# Fitting a helical minibinder to a DUF2007 domain

An exposed helix that mixes small hydrophobic side chains with polar and charged ones poses a chemical problem: a binder must cover the greasy atoms while leaving the polar groups either a partner or access to water. The target here, a DUF2007 domain-containing protein from Alphaproteobacteria, presented such a surface to a 92-residue minibinder. All structures and effects on binding were computed, not measured, and may be mistaken.

Target sequence: MKEVFRTNDVVKLSYIEHLLREAGIEYFIADQHISAVEGNIGAFPRRVMVPEELLPAAEAALAEVERG

Starting binder sequence: HPARRRLRAALADFHMTFFRNLMRLAGEQGVPTRELREIEREFIRAFRGRDKRGLRRVRRRLIRWIKEKLPAYSSEKELRRIRRLFREAIAN

Here is the predicted structure of the unmutated complex.
Amino acid sequence: MKEVFRTNDVVKLSYIEHLLREAGIEYFIADQHISAVEGNIGAFPRRVMVPEELLPAAEAALAEVERG
Amino acid sequence: HPARRRLRAALADFHMTFFRNLMRLAGEQGVPTRELREIEREFIRAFRGRDKRGLRRVRRRLIRWIKEKLPAYSSEKELRRIRRLFREAIAN
């Protein structure tokens, strides 16, 4: 599995998931396991992971999404 | 027709994914999700019924809930994205 995108914006994350699903690209969201960082959860990016063989297709599907 | 049906299905999927992610965040912060689930049900009903006033009411209720329960996600940037998300559902 390789990281194709990361974001701490909930709407952007949801849009990325939607785009990957529409393209038929398998993915998962890697969670942060820092249990002591409760109030800062929004500052830790969620990592969007895809099978390595699907990385070029995932990058193409997400090409118009602004990174950051 | 088929193109419109696909667009509405995509909007529903996008919004359902958004509600799922909000529920995950709420759970991580120990925030009860009962009201958020009620808001999601109102979204589904209003969107299926093409109820524009209902969708505006859902948007208002959701933004208020986020400001009260998940203030880390209530920056002007995030709220603009949420309003944009609902604009598409209201228009279609």

The binder's first helix lay along the target helix bearing V10, V11, S14, Y15, E17, H18 and R21. A binder loop and the fourth helix approached the end near target D9. Each mutant was compared with the reference, meaning the best design up to that point, initially the starting binder.

## The middle of the first helix

Binder N21 formed hydrogen bonds with target S14 and E17. The mutation N to Y at position 21 scored far below the reference, and the mutant could not be placed reliably on the target. The aromatic ring was probably too bulky to reproduce the bonds of the small amide.

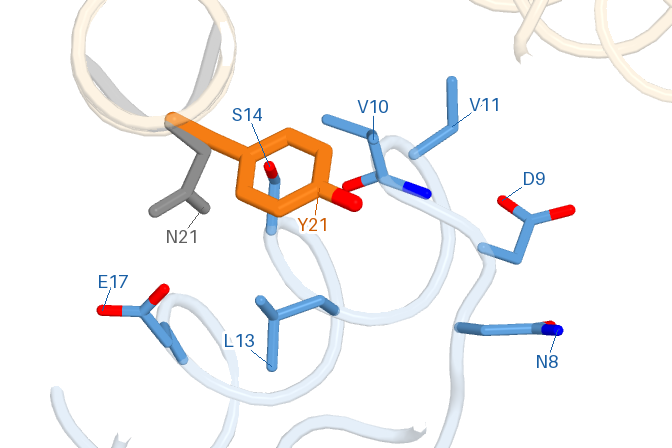
N to Y at position 21, overlaid on the reference pose, with the old side chain gray, the new one orange and target residues, including S14 and E17, blue. In every panel, a dashed line is a polar contact in that particular model; the text follows the consensus of the predictions, so the two can differ.

N to L at position 21 exchanged the same hydrogen-bonding amide for a hydrocarbon of similar size. This mutant was predicted to bind far more weakly and gave no dependable complex. Size alone was apparently insufficient, since leucine offers no polar partner to target S14 or E17.

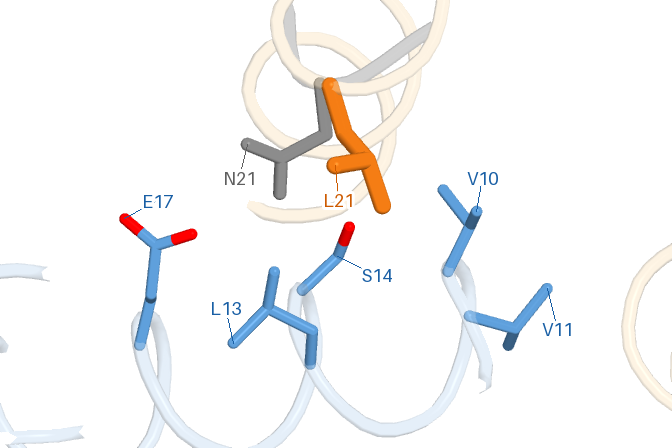
N to L at position 21, overlaid on the reference pose near target L13, S14 and E17.

## The loop and the face of the first helix

In the binder loop, Y73 rested against target V10. With Y to T at position 73, the mutant scored about level with the reference and was not retained. Threonine only grazed V10, suggesting that the ring's contact contributed little in this arrangement.

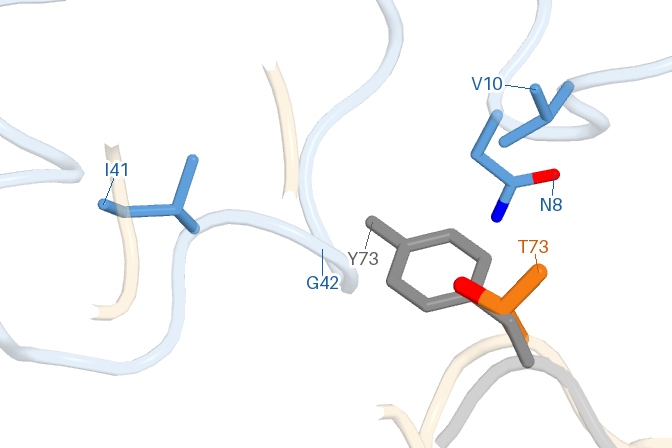
Y to T at position 73, with target N8, V10, I41 and G42.

A to Y at position 10 enlarged a first-helix residue that had made only glancing contact with target H18. Predicted binding became much weaker. No trustworthy placement emerged, so the cause was uncertain, although there may have been too little room for a ring.

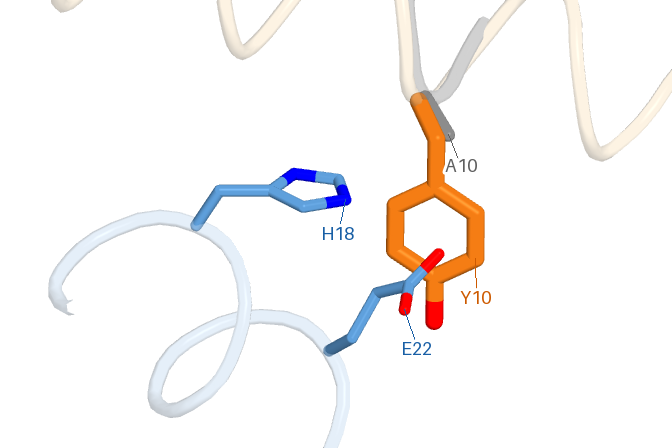
A to Y at position 10, overlaid on the reference pose beside target H18 and E22.

Y to E at position 73 put a carboxylate where the loop tyrosine had met target V10. The mutant scored far below the reference, with its position on the target unresolved. Because threonine had been tolerated, placing a charge beside the hydrophobic valine was a likelier cause than losing the ring.

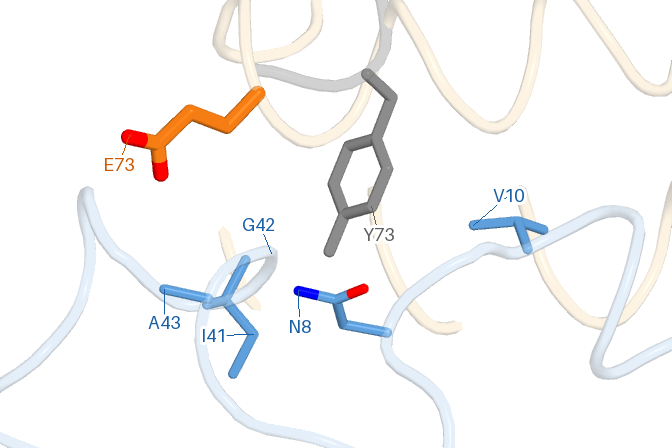
Y to E at position 73, overlaid on the reference pose near target N8, V10 and A43.

Binder T17 lay against target S14 and E17 and formed a hydrogen bond with target R21. After T to D at position 17, the design was predicted to bind far more weakly, and its contacts could not be assigned with confidence. Aspartate might pair with an arginine, but here it probably suffered repulsion from E17 and lacked threonine's methyl group for packing.

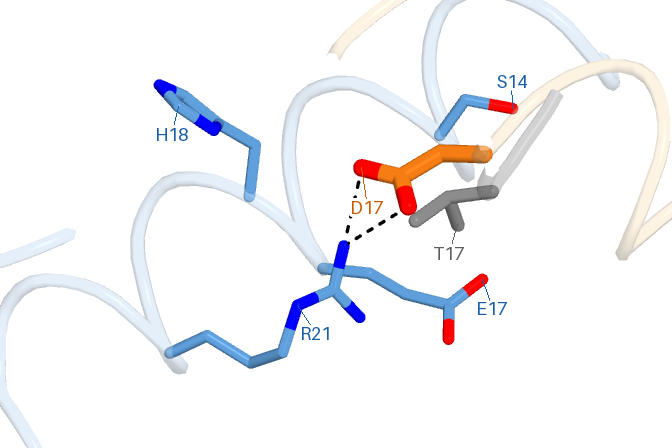
T to D at position 17, with target S14, E17, H18 and R21.

L to V at position 22 shortened a first-helix side chain that had scarcely contacted target V10. This mutant scored far above the reference and replaced it. Valine now packed against V10, and binder F18 reached target S14. The binder loop gained backbone hydrogen bonds, from Y73 to the backbone of target V10 and from S75 to target D9. Meanwhile binder R81 lost its salt bridge to D9 but also left the like-charged target K12. The compact, branched valine seemingly let the surrounding interface settle differently.

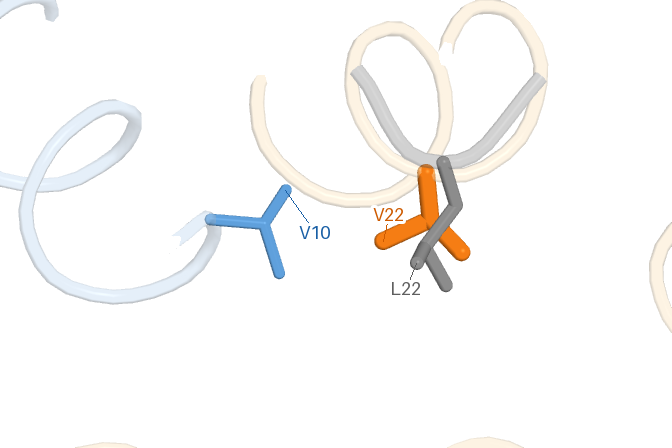
L to V at position 22, beside target V10.

Binder S75 now held target D9 through both backbone and side-chain hydrogen bonds. S to G at position 75 greatly weakened predicted binding. Glycine kept no consistent contact, the binder shifted, and its F14, F18 and V22 lost packing against target H18, S14 and V10, respectively. Removing the hydroxyl and loosening the backbone probably released an anchor that positioned the first helix too.

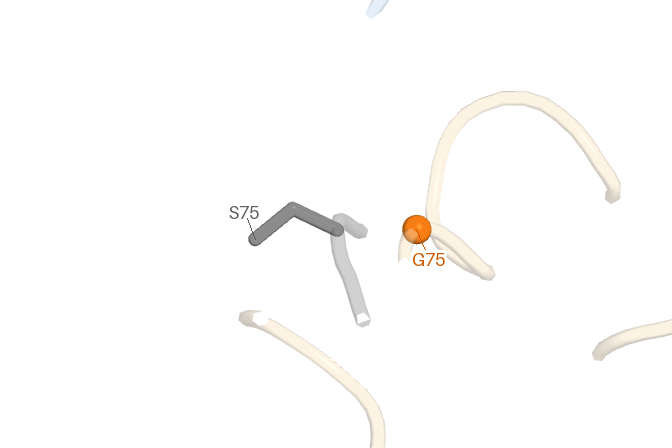
S to G at position 75, with the reference binder overlaid on the new pose and no target residue near enough to draw.

N to D at position 21 preserved the shape of the residue bonded to target S14 and E17 while turning its amide into an acid. The mutant scored far below the reference and yielded no reliable complex. The aspartate side chain cannot donate a hydrogen bond and would likely repel E17. Together with tyrosine and leucine, it pointed to a need for a compact, neutral donor.

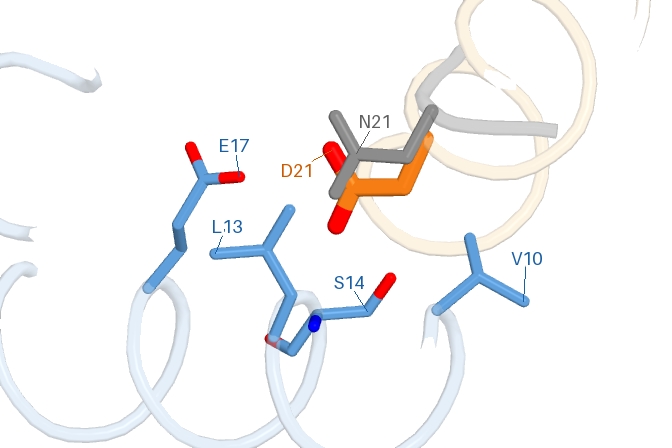
N to D at position 21, overlaid on the reference pose near target V10, L13, S14 and E17.

## Where the first and fourth helices meet the target

Binder F18 covered target V10, V11 and S14. The mutant carrying F to L at position 18 was predicted to bind more tightly and became the reference, with V22 retained. Leucine contacted V11 and S14. It gained no new partner, so the contacts did not explain the improvement, though a smaller aliphatic group may have fitted more comfortably.

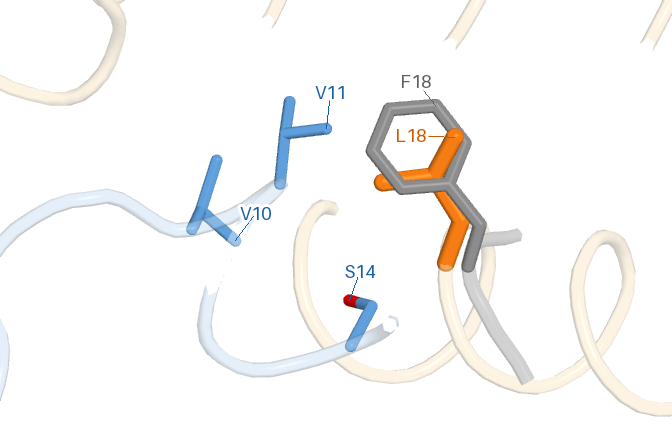
F to L at position 18, with target V10, V11 and S14.

On the fourth helix, binder E78 lay against target D9, V11 and K12, despite sharing a negative charge with D9. E to Y at position 78 scored below the reference. Tyrosine kept V11 and K12 and added packing and a hydrogen bond with target E66, but lost D9. The additions apparently failed to replace what glutamate supplied, perhaps including attraction to the positive K12.

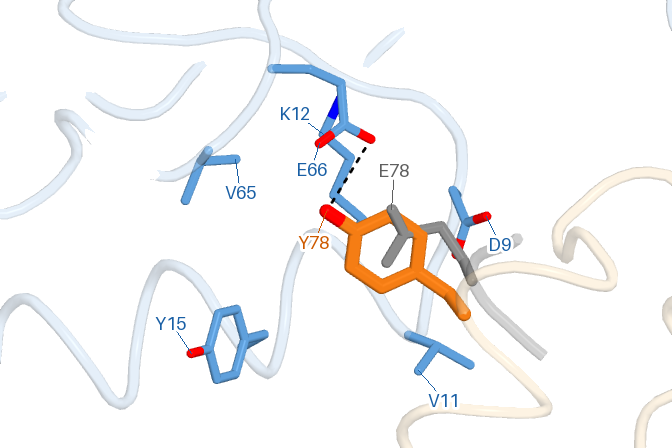
E to Y at position 78, with target D9, V11, K12, Y15 and E66.

T to S at position 17 removed a methyl group from the residue that touched target S14, E17 and R21, while keeping the hydroxyl available to R21. Predicted binding was far weaker, and no convincing placement was found. Serine and aspartate both lack threonine's branching methyl, which may have filled space and oriented the hydroxyl.

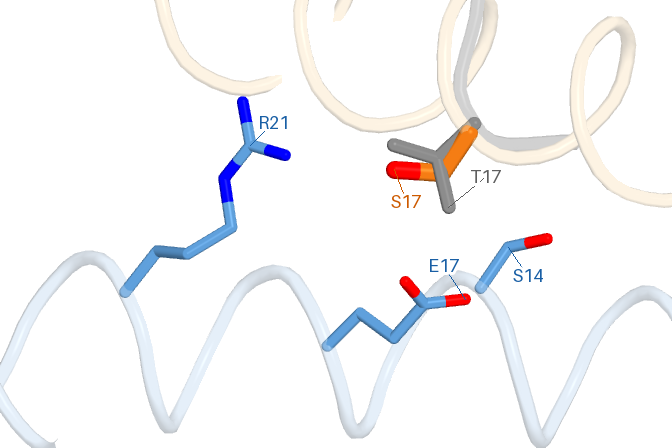
T to S at position 17, with target S14, E17 and R21.

E to L at position 78 substituted a hydrocarbon for the acid beside target D9, V11 and K12. The result scored far below the reference. Leucine contacted target V10 and V11, and binder R81 returned to D9, while binder V22 and the Y73 backbone lost their contacts with V10 and binder L18 left target S14. Leucine's preference for the valines may have drawn the interface out of register.

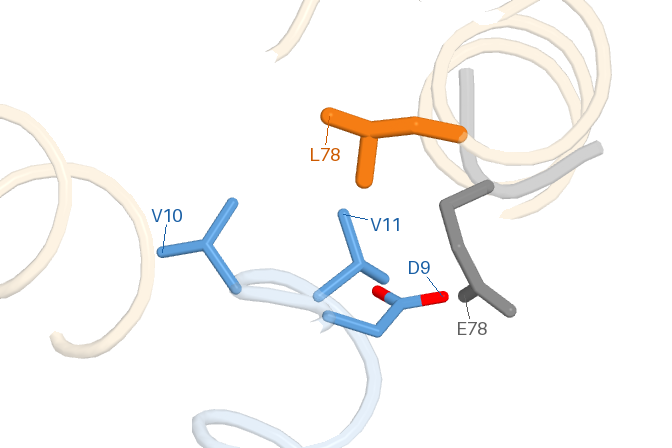
E to L at position 78, with the reference binder overlaid on the new pose near target D9, V10 and V11.

One helical turn away, binder I82 touched target V11. I to L at position 82 was predicted to tighten binding, and it joined V22 and L18 in the new reference. Leucine touched the same valine, leaving the gain unexplained by contacts. Its different branching or stronger preference for helices could have contributed.

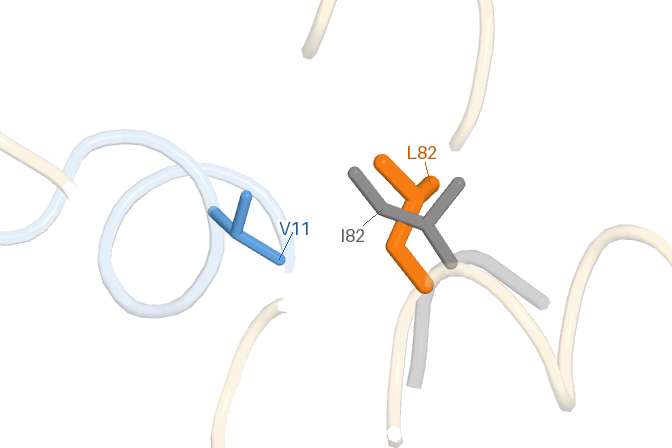
I to L at position 82, beside target V11.

E to H at position 78 placed a polar ring where glutamate still met target D9, V11 and K12. This mutant was predicted to bind far more weakly. Histidine lay against target D9 and V10, binder R81 again paired with D9, and binder Y73 and S75 lost their backbone hydrogen bonds to the target. All the replacements suggested that glutamate's reach and charge helped position this region, despite the nearby acid.

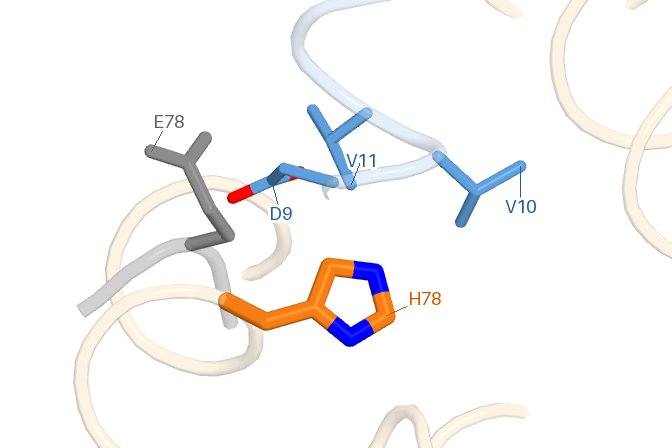
E to H at position 78, with the reference binder overlaid on the new pose near target D9, V10 and V11.

## The binder loop beside the target loops

In this reference, binder Y73 bonded backbone to backbone with target V10 and leaned on target A43. Y to F at position 73, which removed only the hydroxyl, scored far below it. Phenylalanine merely brushed target N8. Binder S75 lost its bonds to target D9, which paired with binder R81 instead, and a salt bridge between binder K77 and target E66 disappeared. The hydroxyl may have helped seat the loop, although it had no identified bond to the target.

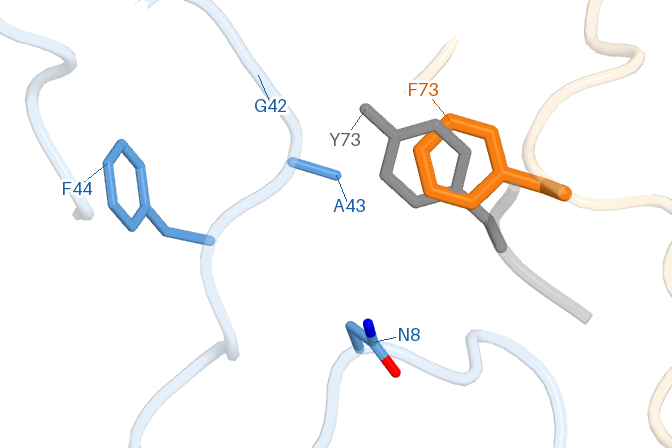
Y to F at position 73, with target N8, G42, A43 and F44.

Y to L at position 73 put an aliphatic side chain at the same site beside target V10 and A43. Binding was predicted to be much weaker. Leucine packed against V10, but binder S75 lost target D9 and binder T17 lost packing with target R21. New contacts, including binder Q29 with target I41, apparently did not compensate. Tyrosine had been replaceable by threonine in the starting binder, so its importance may have arisen once the loop formed its hydrogen bonds.

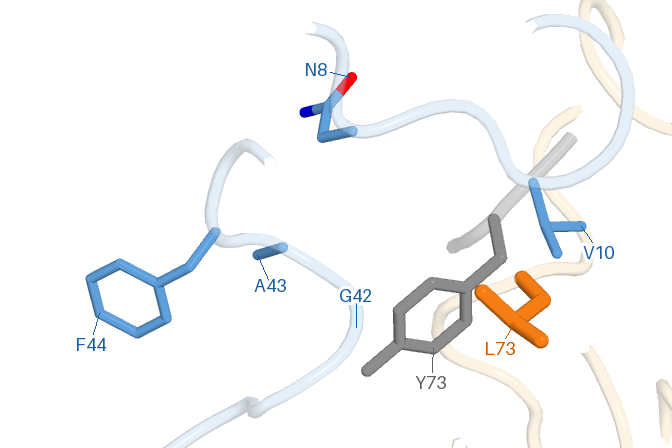
Y to L at position 73, with target N8, V10, G42, A43 and F44.

The neighboring binder residue, A72, only skimmed target N8 and A43. A to K at position 72 left predicted binding essentially unchanged, and the reference was kept. Lysine made similarly faint contacts with target N8, I41, G42 and A43, consistent with an edge position where its charge could remain in water.

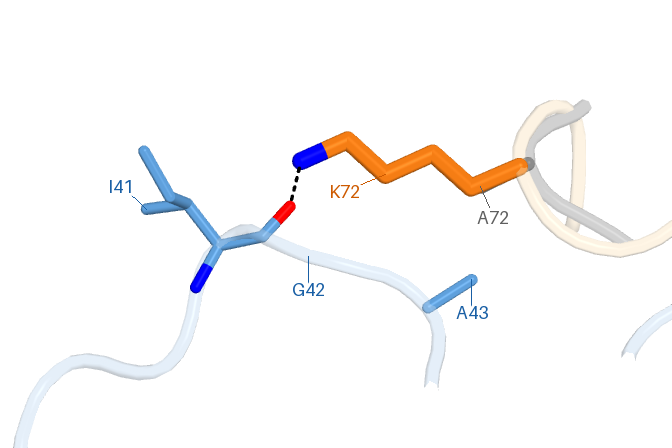
A to K at position 72, with target I41, G42 and A43.

## The whole interface

The best design in the series combined L to V at position 22, F to L at position 18 and I to L at position 82. It scored far above the starting binder, and its interface was modelled with confidence.

Final binder sequence: HPARRRLRAALADFHMTLFRNVMRLAGEQGVPTRELREIEREFIRAFRGRDKRGLRRVRRRLIRWIKEKLPAYSSEKELRRLRRLFREAIAN

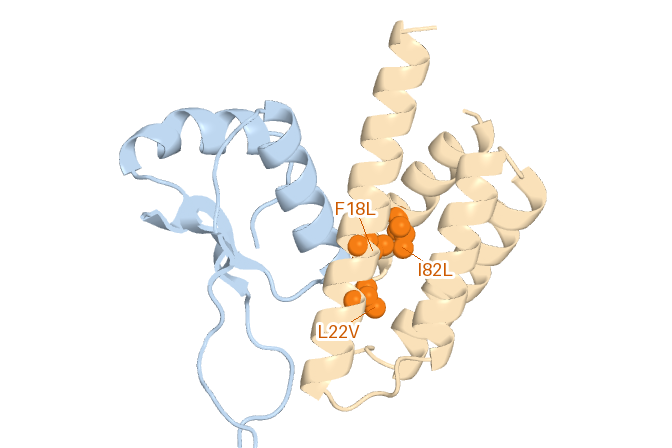
The final complex, with the target pale blue, the binder pale orange and the changed side chains L18, V22 and L82 as orange spheres.

The predictions favored closely fitted aliphatic side chains around target V10 and V11, supplied by binder L18, V22, L25 and L82. Extra bulk was no advantage at positions 18 and 22. Beside this patch, they favored asparagine at binder position 21 for target S14 and E17, and threonine at position 17 for packing and a hydrogen bond to target R21. Binder D13 and E28 formed salt bridges with target R21 and R46, and binder F14, R81 and L85 covered target Y15, although these positions were not varied.

Near target D9, the preferred binder had tyrosine at 73, serine at 75 and glutamate at 78, a combination that appeared to preserve the loop's backbone hydrogen bonds. Position 72 accepted either alanine or lysine. The predictions argued against large rings at binder positions 10 and 21, acids at 17, 21 and 73, glycine at 75, and removing the charge at 78 merely because another acid lay nearby. They also favored keeping groups as small as the methyl of binder T17 and the hydroxyl of binder Y73.